The site on this Paenibacillus acyl carrier protein poses a mixed chemical problem. Its helices expose leucine, isoleucine, valine and phenylalanine among lysines and a glutamate, so a binder must cover greasy surface while accommodating the charges around it.

The target sequence is: MTLKEIVADILAIPDKETIHEDLSPQNAPEWTSLKHIKLITTIEDTYKVKFSFKEVKSLKNLAAFITVLKSKGVSNEIFE

The starting binder is an antibody Fv: VH: QVQLQESGPGLVKPSETLSLTCTVSGFSISDNLVHWVRQAPGKGLEWLGVIGGDDFKSYNTPFTSRLTISVDTSKNQFSLKLSSVTAADTAVYYCARQEDFYFDHWGQGTLVTVSS VL: EIVLTQSPDFQSVTPKEKVTITCRASQSDDMDIHWYQQKPDQSPKLLIKHDSELASGIPSRFSGSGSGTDFTLTINSLEAEDAATYYCQQIDKVVSTFGQGTKLEIK

Binder residues carry H: for the heavy chain or L: for the light chain and are numbered sequentially along each; target residues have no prefix. All structures and binding outcomes here are computed predictions, not measurements.

## Variant 1: H:K57T, L:M31Y and L:I91L

Together, H:K57T, L:M31Y and L:I91L are predicted to be strongly affinity-reducing. In CDR-L1, tyrosine lies against F53 as methionine does, and the other two positions make no steady contact before or after. Elsewhere, H:E99 loses its hydrogen bond to S33 and L:D32 its packing against K57. No single substitution can be blamed, and the starting Fv remains the working design.

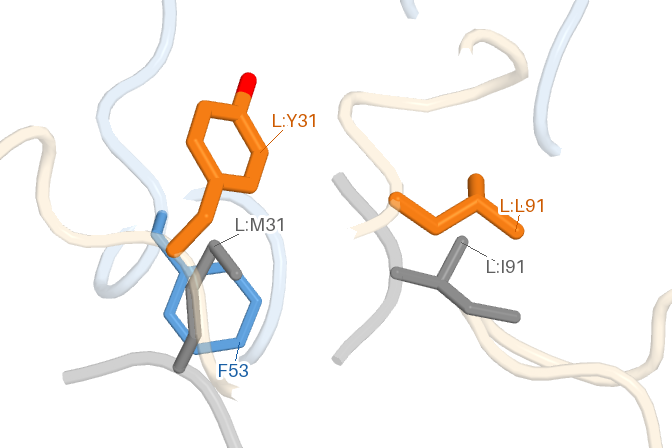
L:M31Y and L:I91L are shown with F53, with old side chains in gray, new ones in orange and target residues in blue. Here and below, any dashes link polar atoms that lie close in one sampled model; some don't hold up in repeat predictions, and the text doesn't count them.

## Variant 2: H:E99L

The H:E99L variant's affinity is estimated to be close to that of the working design. This CDR-H3 glutamate hydrogen-bonds to S33, whereas leucine only grazes it, which suggests that the bond contributes little. Glutamate is retained.

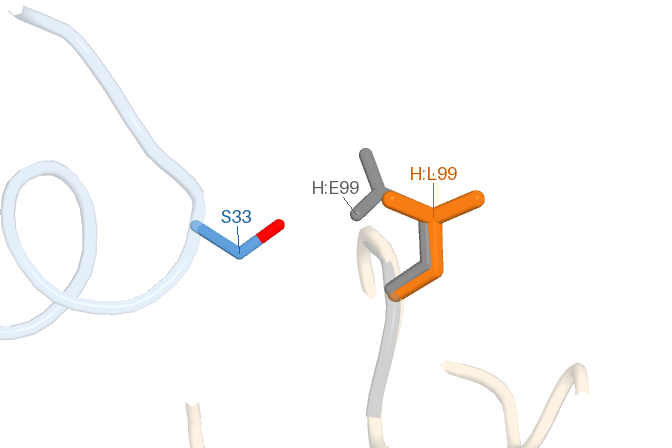
H:E99L is shown beside target S33.

## Variant 3: H:G52S

If you make H:G52S, predicted binding goes down. In CDR-H2, glycine scarcely reaches L34, while serine rests against it, and H:D31 loses a backbone hydrogen bond to T32. Even a small side chain may crowd this spot, so an added contact need not help.

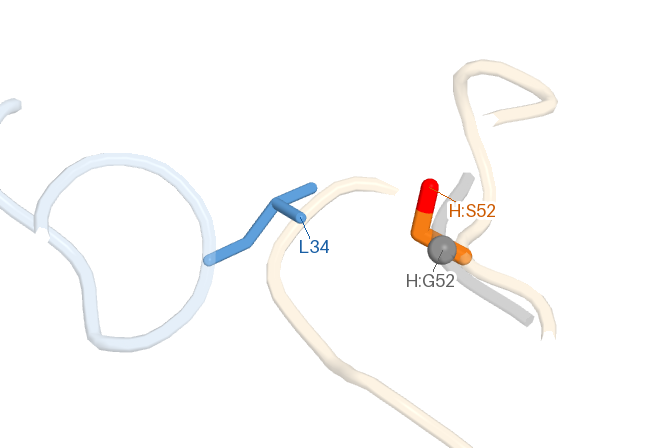
H:G52S is shown beside target L34.

## Variant 4: H:S30H

The computed verdict on H:S30H is improved binding. Serine and histidine both merely brush L34 from CDR-H1, and the H:E99 hydrogen bond to S33 disappears, so the contacts do not explain the gain. H:S30H enters the working design.

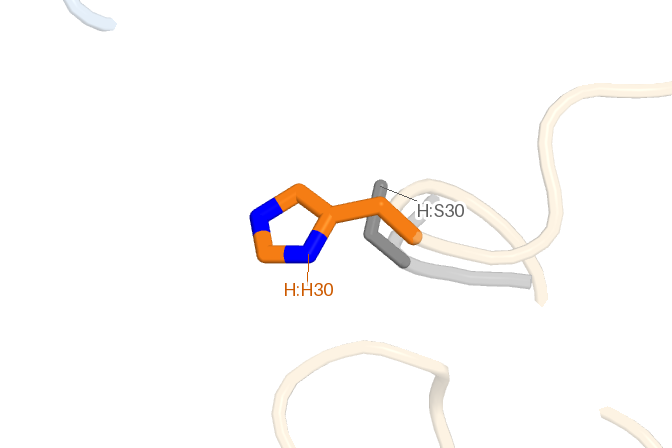
H:S30H is shown with no target residue near enough to draw.

## Variant 5: H:D100T

H:D100T is predicted to be affinity-reducing. The backbone hydrogen bond from this CDR-H3 position to S33 survives, and H:D54 gains contact with L34. Neither accounts for the loss, which might reflect the missing charge or threonine's branched shape.

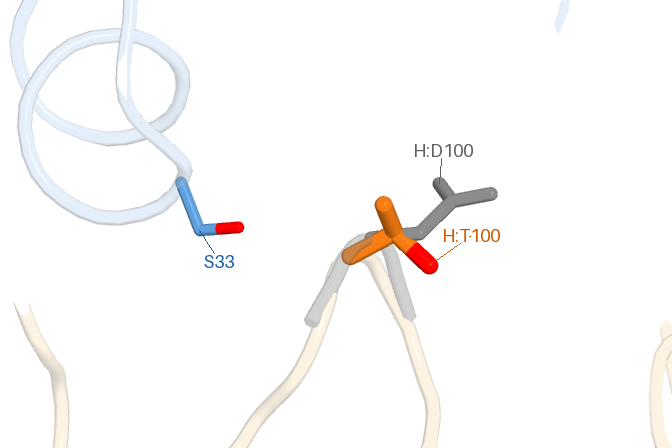
H:D100T is shown beside target S33.

## Variant 6: L:D30Q

The L:D30Q variant's estimated affinity is lower than the working design's. The CDR-L1 aspartate lies against K54 and makes a backbone hydrogen bond to K57. Glutamine loses that bond and only skims K54, although H:D54 gains contact with L34. A short, negative side chain plausibly suits these lysines better.

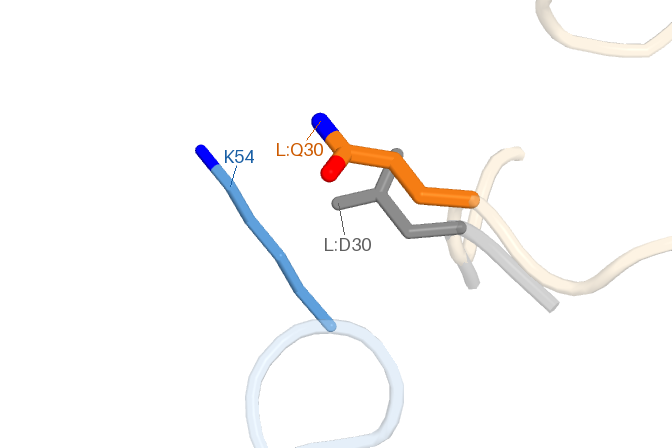
L:D30Q is shown beside target K54.

## Variant 7: L:M31W

If you make L:M31W, binding is expected to fall. Methionine contacts F53, and tryptophan reaches both F53 and V56. The rigid ring touches more of the target, but may fit less comfortably than a flexible chain.

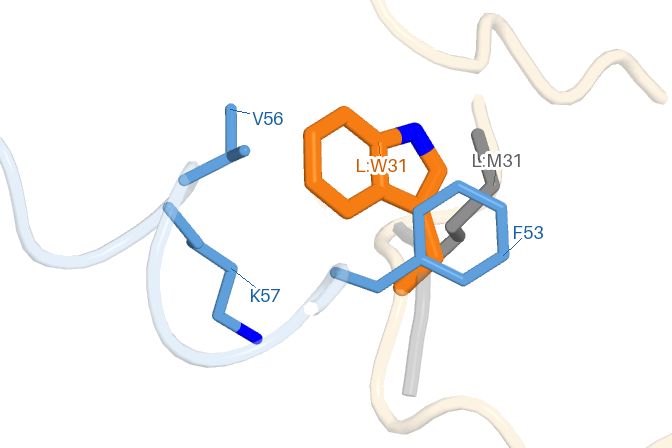
L:M31W is shown with target F53, V56 and K57.

## Variant 8: H:Q98E, H:F101W and L:D51T

The modelled verdict on H:Q98E, H:F101W and L:D51T is improved binding. In CDR-H3, tryptophan keeps phenylalanine's contacts with I37 and V56 and extends to I40. H:E98 grazes S33, as glutamine does, and now I37 too. Position L:51 in CDR-L2 has no steady contact either way.

The surroundings also adjust. H:D31 trades its backbone hydrogen bond to T32 for backbone-to-backbone bonds with S33 and L34, and H:L33 reaches I37. Meanwhile H:D100 loses its bond to S33, and L:V94 leaves I37. Fuller coverage of the hydrophobic patch by tryptophan is a plausible explanation, but its effect is not isolated. All three substitutions are carried forward.

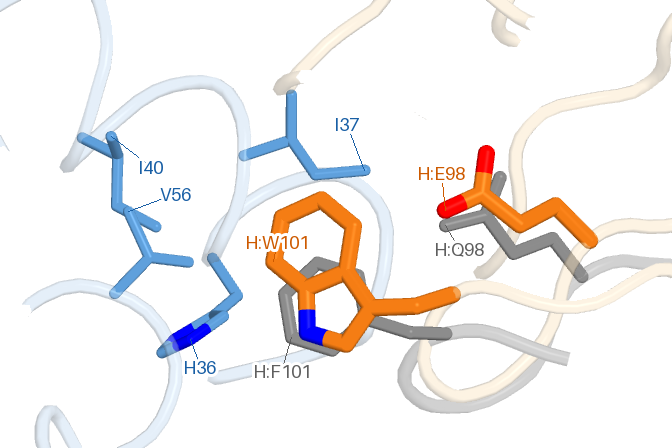
H:F101W and H:Q98E are shown with target H36, I37, I40 and V56.

## Variant 9: H:E99H

H:E99H is predicted to be strongly affinity-reducing. Glutamate's faint touch on S33 gives way to no steady contact. H:D31 loses its backbone bond with S33 and L:K93 its packing against F51, while H:D54 gains L34. Since leucine is tolerated here in an earlier background, histidine may be disturbing the loop in a way that charge loss alone would not.

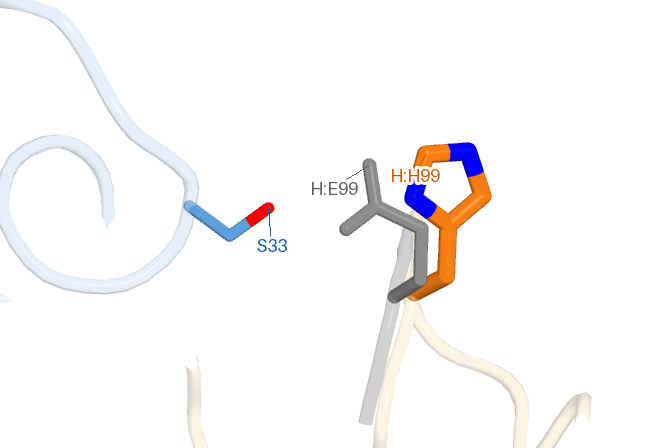
H:E99H is shown with target S33.

## Variant 10: L:D29I

The L:D29I variant's affinity is estimated to be far below the working design's. Both residues contact F53 from CDR-L1, but distant contacts change. H:D31 reverts to bonding T32 in place of S33 and L34, H:F56 leaves K38, and L:K93 and L:V94 pick up V56 and I37, respectively. This suggests that the binder shifts into a less favorable position.

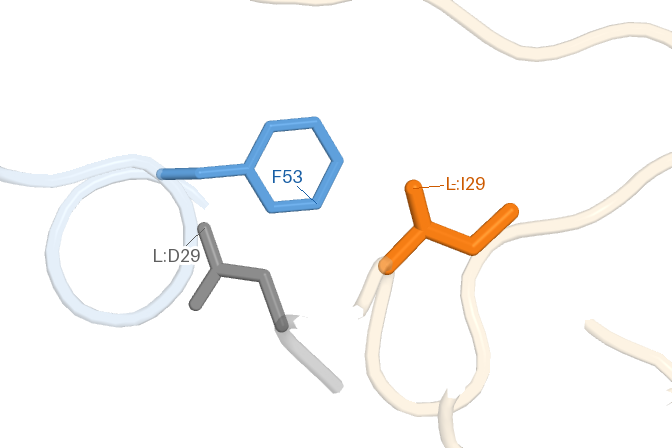
L:D29I is shown near target F53, with the old binder superimposed on the new pose.

## Variant 11: H:L33M, H:E99M and L:I91L

If you combine H:L33M, H:E99M and L:I91L, predicted binding drops sharply. H:M33 keeps leucine's contacts with L34 and I37, H:M99 loses the light touch on S33, and position L:91 still grazes F53. H:D31 loses its backbone bonds with S33 and L34, and H:W101 leaves I40, although L:K93 gains V56. Those losses may explain the drop, but cannot be assigned to one substitution.

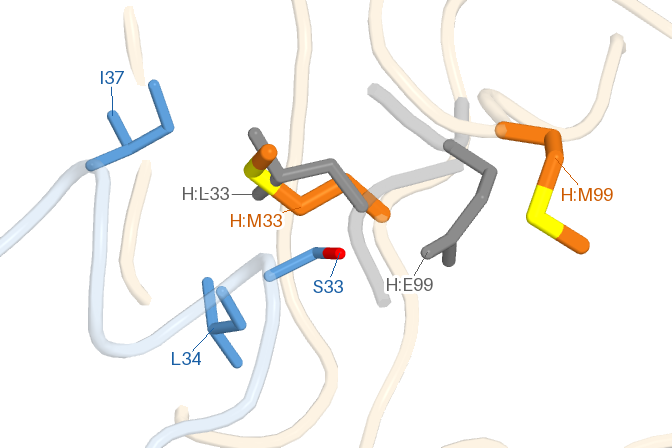
H:L33M and H:E99M are shown with target S33, L34 and I37.

## Variant 12: H:L33I

The computed verdict on H:L33I is reduced binding. This CDR-H1 position keeps L34 and I37 and adds S33, and H:D54 gains L34, but H:D31 loses its backbone bond with S33. Isoleucine branches closer to the main chain than leucine does, which may hinder the close approach of the backbones.

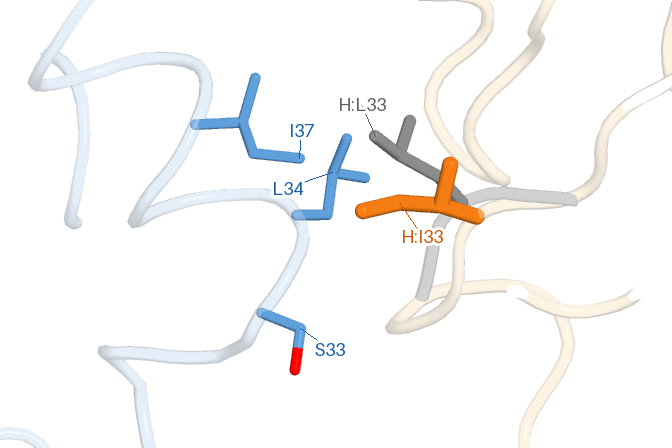
H:L33I is shown with target S33, L34 and I37.

## Variant 13: L:M31W

In the current working design, L:M31W is predicted to be strongly affinity-reducing. Tryptophan contacts F53, like methionine, and this time does not add V56. The contacts leave the size of the loss unexplained, though every aromatic replacement tried here is consistent with a poor fit for bulky rings.

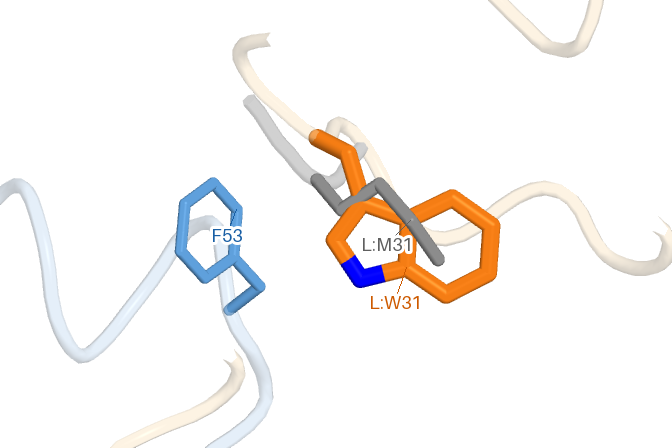
L:M31W is shown beside target F53.

## Variant 14: L:K93R

The L:K93R variant's estimated affinity is lower than the working design's. From CDR-L3, both residues form a salt bridge with E44 and a hydrogen bond to the F51 backbone. Arginine, however, lacks lysine's packing against I40, E44 and F51, and H:F56 loses contact with I37. Lysine's hydrocarbon stem therefore seems to matter alongside its charge.

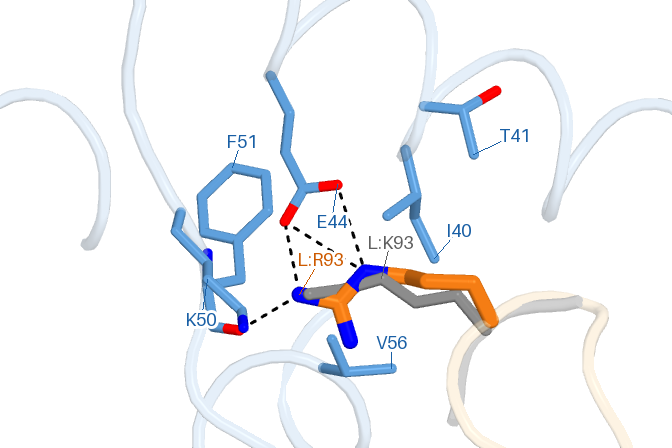
L:K93R is shown with target I40, T41, E44, K50, F51 and V56.

## Variant 15: H:E98V

If you make H:E98V, predicted binding stays about the same. Valine gives up glutamate's marginal contacts with S33 and I37, while H:E99 regains its hydrogen bond to S33. The charge at H:98 appears dispensable, but the working design keeps glutamate.

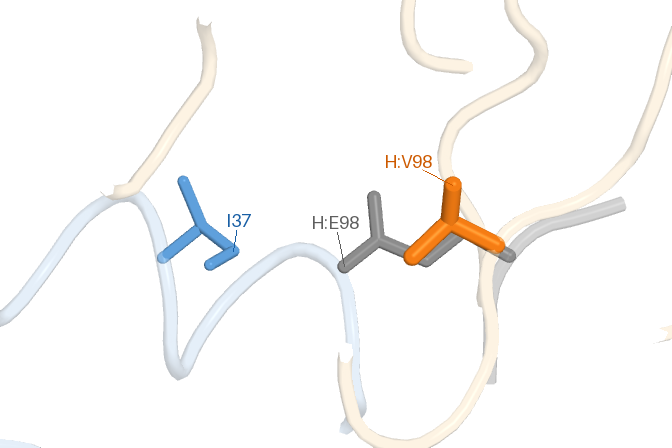
H:E98V is shown with target I37.

## Variant 16: L:D30N

The modelled verdict on L:D30N is greatly reduced binding. Asparagine lies against K54 just as aspartate does, and H:D54 gains L34. Because this substitution nearly preserves shape while removing charge, it joins L:D30Q in pointing to electrostatic attraction to the nearby lysines.

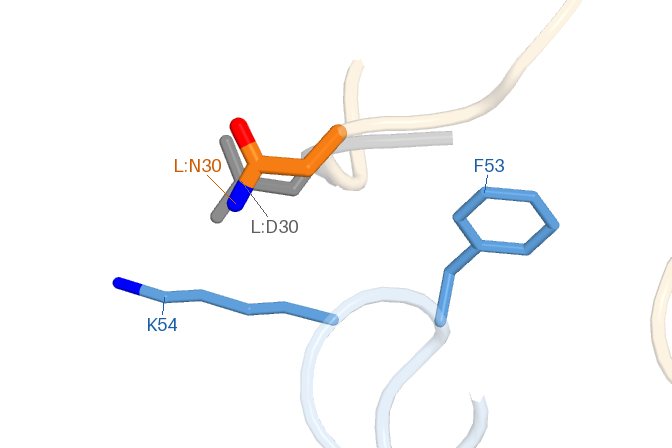
L:D30N is shown with target F53 and K54.

## Variant 17: H:D31V

H:D31V is predicted to be affinity-enhancing. In CDR-H1, valine preserves the packing against T32 and the backbone bonds with S33 and L34, while H:F56 loses contact with L34. The aspartate's original salt bridge with K35 is already absent, so valine may spare the cost of partly burying an unpaired charge, though the contacts do not establish this. H:D31V is kept.

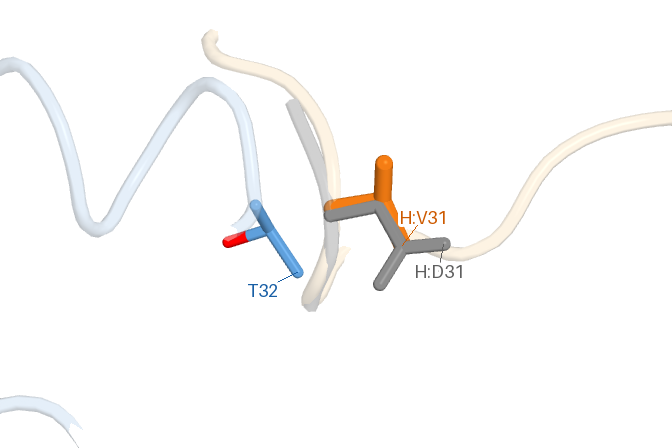
H:D31V is shown beside target T32.

## What the target asks of a binder

The best design is variant 17, which carries H:S30H, H:D31V, H:Q98E, H:F101W and L:D51T. It is predicted to bind far better than the starting Fv, and its interface is modelled with confidence.

Its sequence is: VH: QVQLQESGPGLVKPSETLSLTCTVSGFSIHVNLVHWVRQAPGKGLEWLGVIGGDDFKSYNTPFTSRLTISVDTSKNQFSLKLSSVTAADTAVYYCAREEDWYFDHWGQGTLVTVSS VL: EIVLTQSPDFQSVTPKEKVTITCRASQSDDMDIHWYQQKPDQSPKLLIKHTSELASGIPSRFSGSGSGTDFTLTINSLEAEDAATYYCQQIDKVVSTFGQGTKLEIK

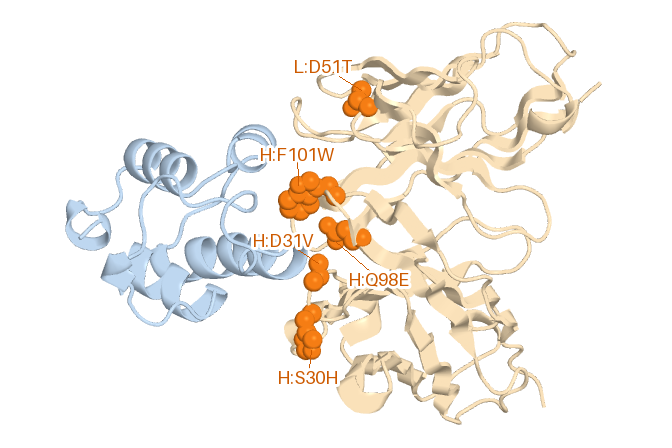
The final complex is shown with the target in pale blue, the binder in pale orange and the side chains that differ from the start as orange spheres.

The predictions favor a hydrophobic center, with tryptophan at H:101 over I37, I40 and V56, leucine at H:33 against L34 and I37, and phenylalanine at H:56 against I37 and K38. Flexible methionine at L:31 meets F53, as do L:I2, L:S28 and L:D92. At H:31 they favor a small nonpolar side chain against T32, with the backbone bonded to S33 and L34. Histidine is preferred to serine at H:30, for reasons that remain unclear.

Around this center they favor complementary charges: aspartate at L:30 beside K54 and K57, and lysine at L:93 paired with E44. H:D54 also pairs with K38, though no variant tests it.

The predictions disfavor neutral amides at L:30, tryptophan at L:31, isoleucine at L:29 or H:33, serine in place of H:G52, histidine at H:99, threonine at H:100 and arginine at L:93. Several of these add contacts yet lower predicted affinity, so extra packing is best sought where it leaves the backbone hydrogen bonds and charge pairing intact.